# Designing a minibinder against carboxymethylenebutenolidase

The target is carboxymethylenebutenolidase from Kribbella solani.

Target sequence: MGVTVTVGQQDAYLARVGRAGMLLLPMITGIGEQVREWADELAGEGITALVWDPFKGRSADNATREELSGMLREMDDDTALAEQQELLDYLVDELGCSKVGVIGWCLGGRFAFLLAARDQRVSNVVAFHPTVPSQLPAHHTYDAIAEAAGITAPVLVSYPGADAAVPNADFETLQTVLQARTVGATFTQYFPGADHGFSDKSRHGKDVNADAYRLAWPQALAFMKSTVA

Starting binder: MRSFTVEVNGKTITVTLDDDDPDDSEVEIEVGGKTYPAAAYRVDDDDPDDVDVEYPYIPELTAEELFAAVRAAFREARR

Predicted starting complex, target first:
């Protein structure tokens, strides 16, 4: 079971066990129950897990989806990326992790690409249903699809085929960009009929999402273990 | 398929529900003559007004306006 730590002026959730590290970039639920469970599961597999707090103490535990969606629409990419890089510094410099990677869901999947393109310490990227529209919303400063070309780490992307937030054509473009890289493996999971956020356990009452997650997560976990340990 | 038109802050928003499950719905949002795909979900069975919406960027709407319109459509669909 992890603990809250303070890193500079931000709090984060830490489950510390060893010298393999992963930075976790949550979906709209922030540091809620499920991302803490994911962090604890990674620690049970020997991977130190550190969870970024996108909403400064707000989460599904204490805020409505409407409130969190509003905070997301006001989020500044440069501020978020600086916070995430500070957490990578903490994993490497303070905790002594020898390799670090990044995993993100939804909005966190988008940031995983942006972060990995900017910080060469990132040894893997895992992105579940990343929110990477090619038509950039006003709050998106950077084009994560375009920047994915600069990622040299191995990448695993899990694509839902029925994503209401990201057209399938944009996922196809992302896949093309990733496969054009001259270094770094590309691992692809594609689940026809799965919704955006299929990894969210609250959506597992719908079989197509639960079935996708049951296949996707064990392989993502194996990918992380092989690329960061 | 059922359509519900709502006025929010002087904006006319039409929400079209494209399934029979009132707790999980593929929806269409029409505003300013444009149509956007979305998906809407009930977050908590004990709070029918706590909904979640997955949607692309809709420049004509704030998050508050969108959630108000979807919430209203869910309420009307249950009558």
């Amino acid at each position: 079971m992890g603990v809250t730590v303070t890193v500079g002026q931000q709090d984060a959730y830490l489950a510390r066990v060893g010298r393999a590290g992963m930075l976790l970039l949550p979906m709209i639920t922030g540091i809620g129950e499920q991302v803490r469970e994911w962090a604890d599961e990674l620690a049970g597999e020997g991977i130190t897990a550190l969870v970024w707090d996108p909403f400064k103490g707000r989460s599904a535990d204490n805020a409505t989806r409407e409130e969190l969606s509003g905070m997301l629409r006001e989020m500044d990419d440069d501020t978020a990326l600086a916070e995430q890089q500070e957490l990578l510094d903490y994993l490497v410099d303070e905790l002594g992790c020898s390799k670090v990677g990044v995993i993100g869901w939804c909005l966190g999947g988008r940031f995983a690409f942006l972060l990995a393109a900017r910080d060469q310490r990132v040894s893997n990227v895992v992105a579940f249903h990343p929110t990477v529209p090619s038509q950039l919303p006003a709050h998106h400063t950077y084009d994560a699809i375009a920047e994915a070309a600069g990622i040299t780490a191995p990448v695993l992307v899990s694509y839902p085929g029925a994503d209401a937030a990201v057209p399938n054509a944009d996922f196809e473009t992302l896949q093309t960009v990733l496969q054009a890289r001259t270094v770094g493996a590309t691992f692809t999971q594609y689940f026809p009929g799965a919704d955006h956020g299929f990894s969210d356990k609250s959506r597992h009452g719908k079989d197509v999402n639960a079935d996708a997650y049951r296949l996707a997560w064990p392989q993502a976990l194996a990918f992380m273990k092989s690329t960061v340990a | 398929m059922r359509s519900f038109t709502v006025e929010v802050n002087g904006k006319t928003i039409t929400v079209t529900l494209d399934d029979d499950d009132p707790d999980d719905s593929e929806v269409e949002i029409e505003v300013g003559g444009k149509t956007y795909p979305a998906a809407a979900y009930r977050v908590d069975d004990d709070d029918p007004d706590d909904v979640d919406v997955e949607y692309p960027y809709i420049p004509e709407l704030t998050a508050e306006e969108l959630f108000a319109a979807v919430r209203a459509a869910f309420r009307e669909a249950r009558r």

All structures and binding outcomes here are computed, not measured.

## The sheet and its neighboring loops

What does D50E/D52L do to the starting binder, our first baseline? It ranks far lower, with no reliable binding pose. Binder D50 has no steady contact, but D52 forms salt bridges with target R65 and R203. Leucine cannot pair with these charges, a likely cost, though the two mutations are not separated.

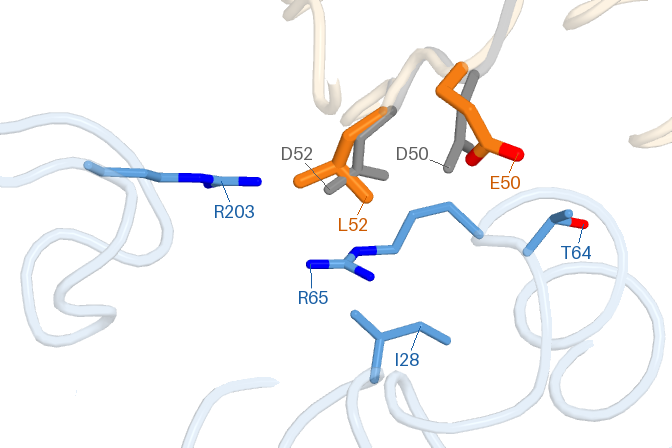
D50E/D52L overlaid on the baseline pose near target R65 and R203, with old side chains gray, new ones orange and target residues blue. These views use one predicted model apiece and draw its polar contacts as dashes; the discussion ignores those that don't recur across predictions.

How does E54L/F67V fare? Predicted affinity decreases sharply, and the pose becomes uncertain. Binder E54 lies against target H196 and pairs with R203, while F67 covers target R65, E66 and S69. Losing either the charge or the broad ring could matter.

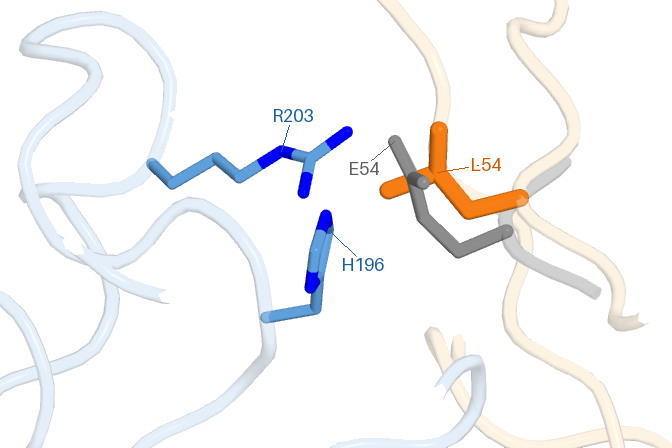
E54L overlaid on the baseline pose beside target H196 and R203.

What happens with V43A/Y55S? The design ranks higher and becomes the baseline. Binder position 43 loses a faint contact with target R65. Position 55 gives up a hydrogen bond to target S69 and packing on R73, and now only grazes A164 and A165. These losses do not explain the gain, though smaller side chains may ease the fit.

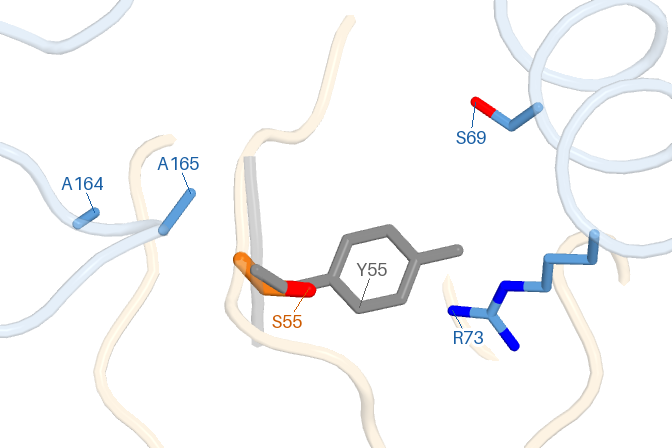
Y55S with target S69, R73, A164 and A165.

And Y57R/E64R? It ranks much lower, without a dependable pose. In the baseline, binder Y57 rests on target R73 and P137, and E64 sits near the like-charged target E66. Arginine at 64 could relieve that repulsion, but arginine at 57 replaces a packing ring and may repel target R73.

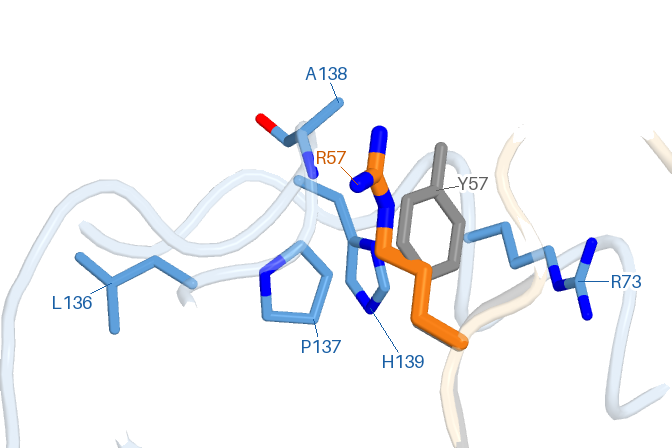
Y57R overlaid on the baseline pose near target R73, P137 and A138.

## The helix and the strands

How does E26Y/A63L compare? Predicted affinity increases, and both mutations are kept. Binder Y26 just brushes target A164, where glutamate had no steady contact. L63 extends alanine's packing on target S69 to R73, whose long side chain offers a plausible nonpolar surface.

Elsewhere, binder A43 settles against target R65, and D50 packs on target T64 and hydrogen-bonds to the R65 backbone. The backbone of binder L61 loses its hydrogen bond to target R73.

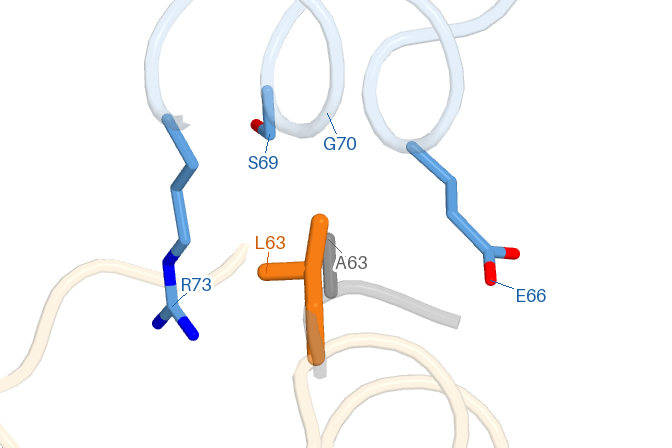
A63L beside target S69, G70 and R73.

What follows from Y41E/L63A? The design ranks far lower. Binder Y41 packs against and hydrogen-bonds to target R203, whereas glutamate forms a salt bridge. A63 keeps target S69 but loses R73, and binder A43 leaves target R65. The new salt bridge and renewed contacts of binder Y57 and L61 with target R73 apparently cannot offset the lost packing.

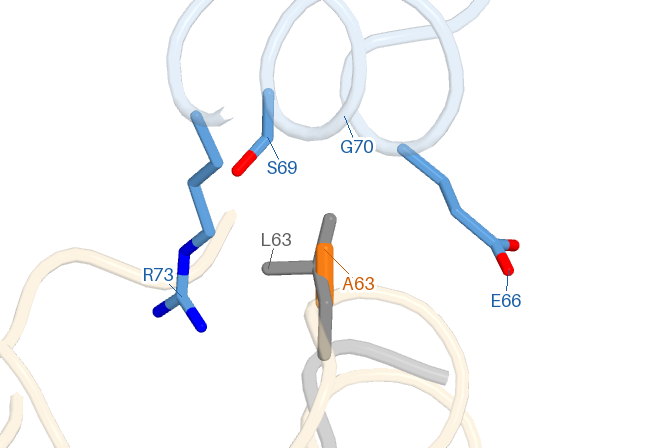
L63A beside target S69, G70 and R73.

What is the effect of S25L/V27L? Predicted affinity increases greatly, making this the baseline. Neither position, both on the binder's third strand, touches the target steadily before or after. Binder E54 does gain packing on target R203. The leucines may improve the binder's own packing and steady its binding face, but the contacts alone do not establish why the gain is so large.

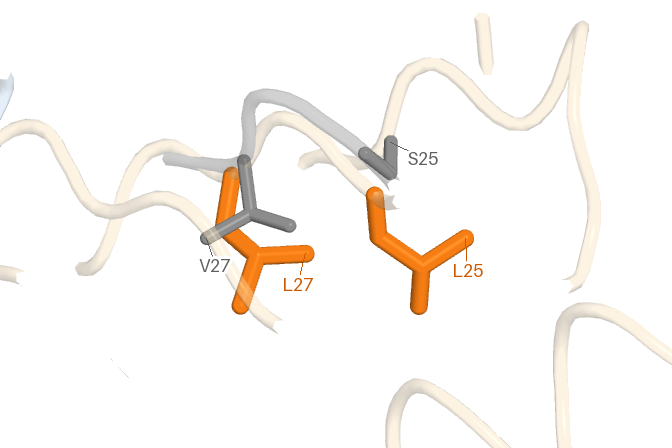
S25L/V27L, with no target residue close enough to draw.

## Around target R65, R73 and R203

Where does D52N/L61E land? It ranks far lower. Binder N52 still lies against target R65 but loses aspartate's salt bridges to R65 and R203, while E61 loses leucine's light touch on target R73. The pose shifts, and binder E54 also lets go of target R203, which pairs with binder D24 instead. Since asparagine nearly matches aspartate in shape, the charge at 52 looks important, although L61E may contribute.

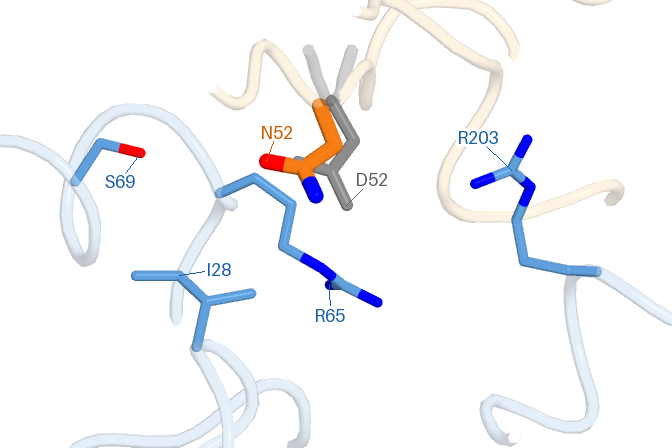
D52N with target R65, S69 and R203.

What about E54D/F67P? Predicted affinity decreases steeply, and no trustworthy pose emerges. Aspartate keeps the charge of binder E54 but may be too short for target H196 and R203. Proline removes the ring covering target R65, E66 and S69 and probably distorts the binder's helix.

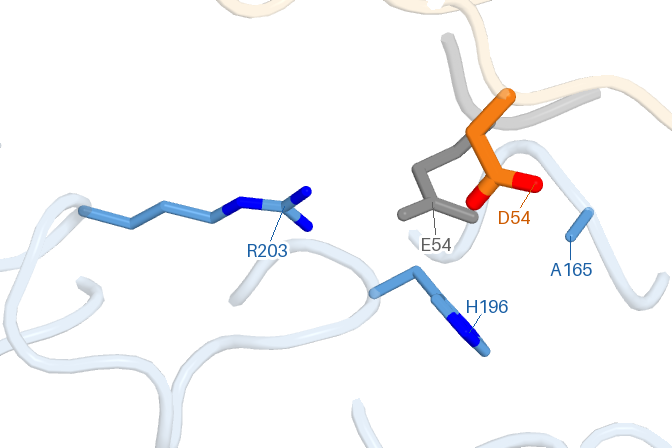
E54D overlaid on the baseline pose near target H196 and R203.

How does Y41Q/L63A rank? It ranks lower. Binder Q41 retains packing on target R203 and adds a hydrogen bond, but A63 reaches only target R73, losing S69. Binder E54 also stops packing on target R203. These losses seem to outweigh the gains, which include a salt bridge from binder D24 to target K206.

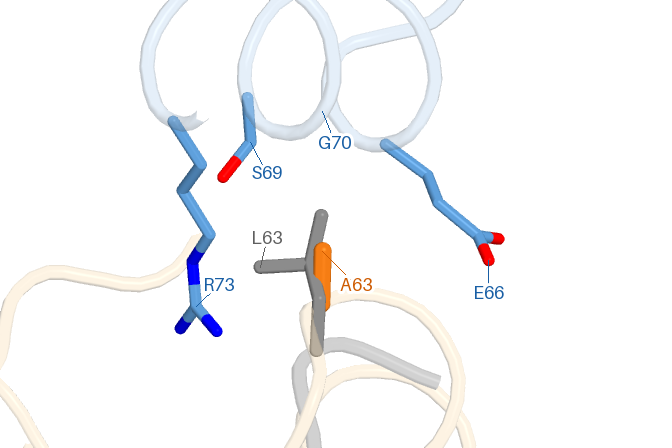
L63A with target E66, S69 and R73.

What comes of A43W/L63N? The variant ranks much lower and has no convincing pose. Tryptophan may be too bulky where binder A43 meets target R65. Asparagine puts a polar group where L63 packs on target S69 and R73. Either could be responsible.

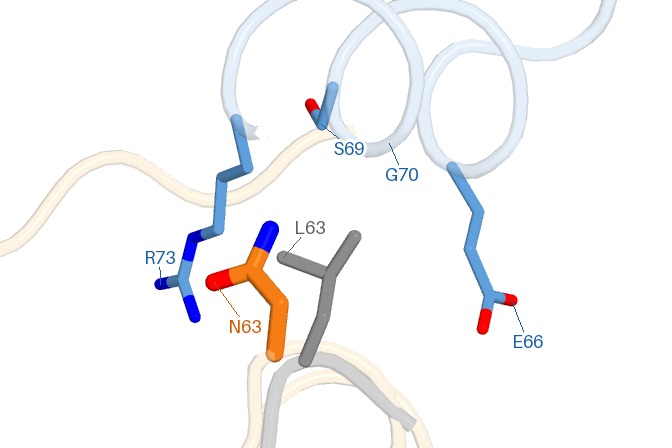
L63N overlaid on the baseline pose beside target S69 and R73.

And Y41I/L63A? Predicted affinity decreases greatly. Binder I41 still packs on target R203, and A63 again loses target S69. This variant differs from Y41Q/L63A only at 41, so glutamine is tolerated better than isoleucine here, perhaps because it can hydrogen-bond to the arginine. L63A is never tested alone, so its share is unknown.

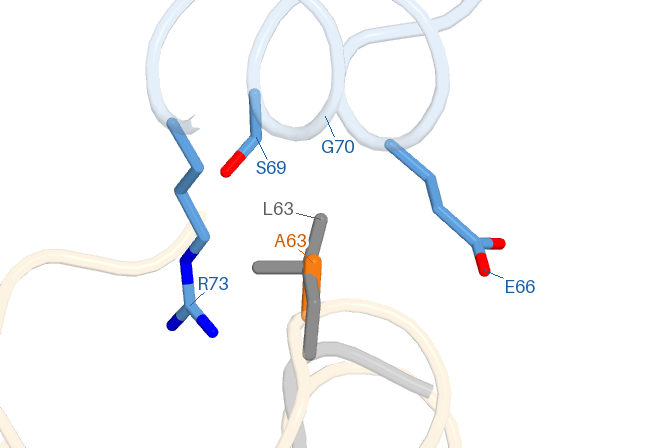
L63A near target S69, G70 and R73.

## Along the target's loops

What does P37A/A38R bring? The design ranks far lower. Both binder positions only skim target A164, before and after. Binder Y57, however, leaves target P137 to pack on H139 and hydrogen-bond to the S69 backbone. The local contacts do not explain the drop, which may reflect an altered binder strand.

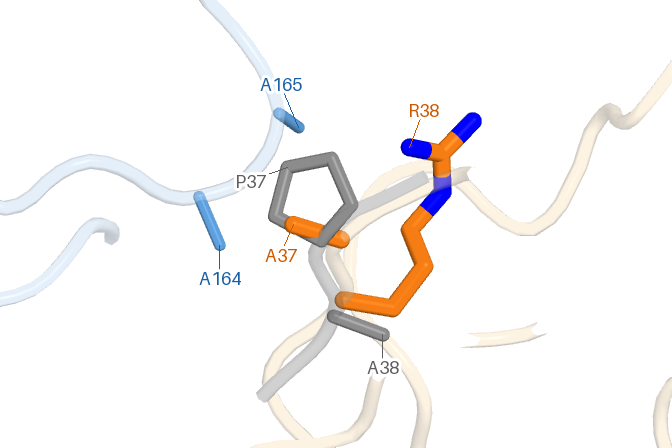
P37A/A38R near target A164 and A165.

What happens with D24E/Y26H? Predicted affinity is essentially unchanged, so the baseline stays. Binder E24 gains a salt bridge to target K206 but, like aspartate, sits near the negative target D195. H26 lightly touches both, where tyrosine has no steady contact. Binder E54 loses packing on target R203, possibly canceling any benefit.

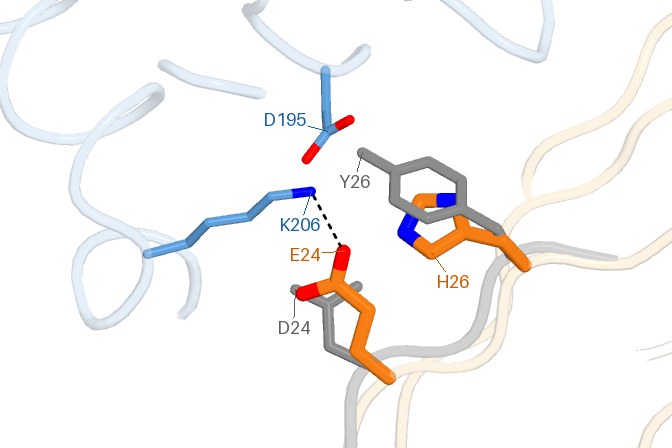
D24E/Y26H beside target D195 and K206.

How does E54F/P56F fare? It ranks lower. Binder F54 keeps target H196 but loses both packing and the salt bridge with R203. Where proline only grazes target A164 and A165, F56 packs along A164 through P167 and forms a backbone hydrogen bond with A164. The added surface apparently does not repay the loss at target R203.

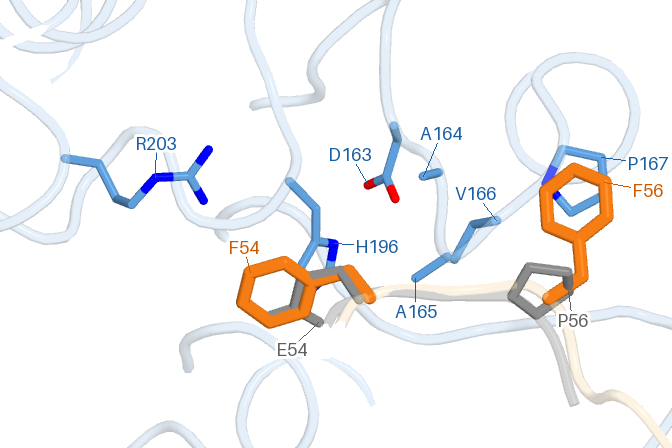
E54F/P56F with target A164 through P167, H196 and R203.

## The helix face and nearby contacts

What does Y26R/F67L do? Predicted affinity decreases. Binder R26 gains a salt bridge to target D195 but approaches the positive K206. L67 retains only target E66, losing the ring's contacts with R65 and S69, and binder E54 stops packing on target R203. Reduced coverage is a plausible cause, as it is for the other replacements of F67.

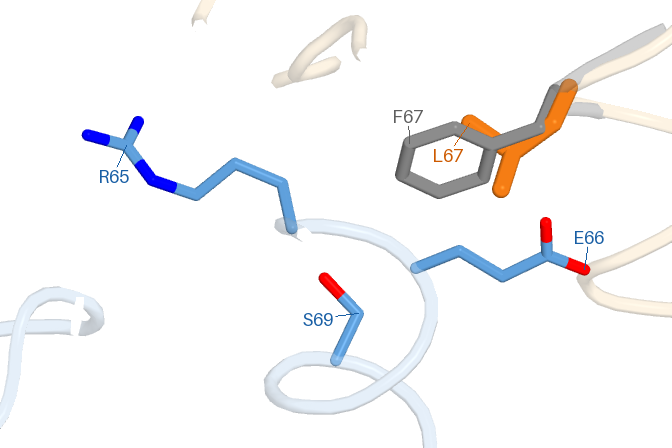
F67L beside target R65, E66 and S69.

How does Y57G/T62I compare? It ranks far lower, with no well-defined pose. Glycine removes the ring of binder Y57 from target P137 and may loosen the loop. Binder T62 has only a marginal contact with target R73, making position 57 the likelier cause, though this is unproven.

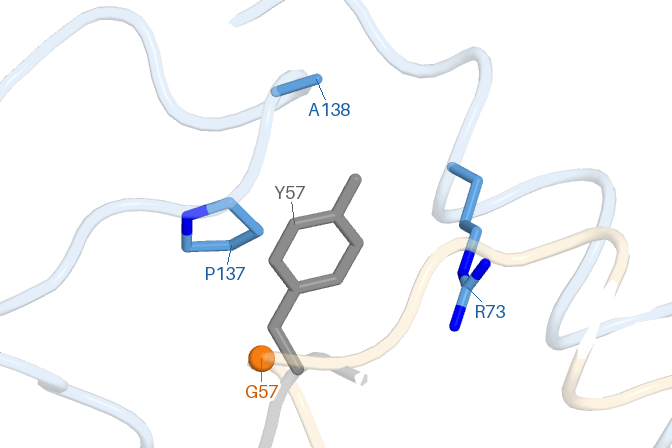
Y57G overlaid on the baseline pose near target R73, P137 and A138.

## What this target wants

The best design comes from the S25L/V27L trial and carries S25L/E26Y/V27L/V43A/Y55S/A63L. It ranks far higher than the start, with a confidently predicted interface.

Final binder: MRSFTVEVNGKTITVTLDDDDPDDLYLEIEVGGKTYPAAAYRADDDDPDDVDVESPYIPELTLEELFAAVRAAFREARR

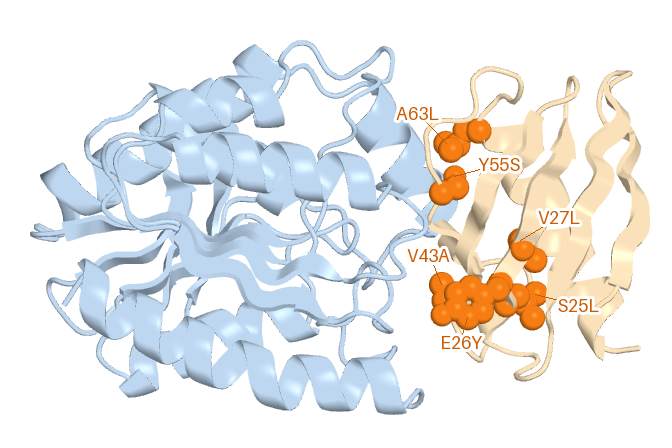
The final complex, with the target pale blue, the binder pale orange and side chains that differ from the start as orange spheres.

Because mutations come in pairs, preferences at single positions are inferences. The predictions favor acidic side chains facing the target's arginines: binder D52 between target R65 and R203, and the longer E54 against target H196 and R203.

Around these, they favor broad packing. Binder Y41 meets target R203, Y57 meets target P137, and L63 and F67 cover the target helix from R65 to R73. Binder D50 holds target T64 and the R65 backbone, and R71 pairs with target E66, though R71 is never varied. Small residues at binder 43 and 55 and leucines at 25 and 27 are also favored.

The predictions argue against neutralizing binder D52 or E54, shrinking L63 or F67, replacing the rings at 41 and 57, crowding 43, or altering P37 and A38 together. A new salt bridge or hydrogen bond does not bring a predicted gain in the trials where it comes at the expense of these central contacts.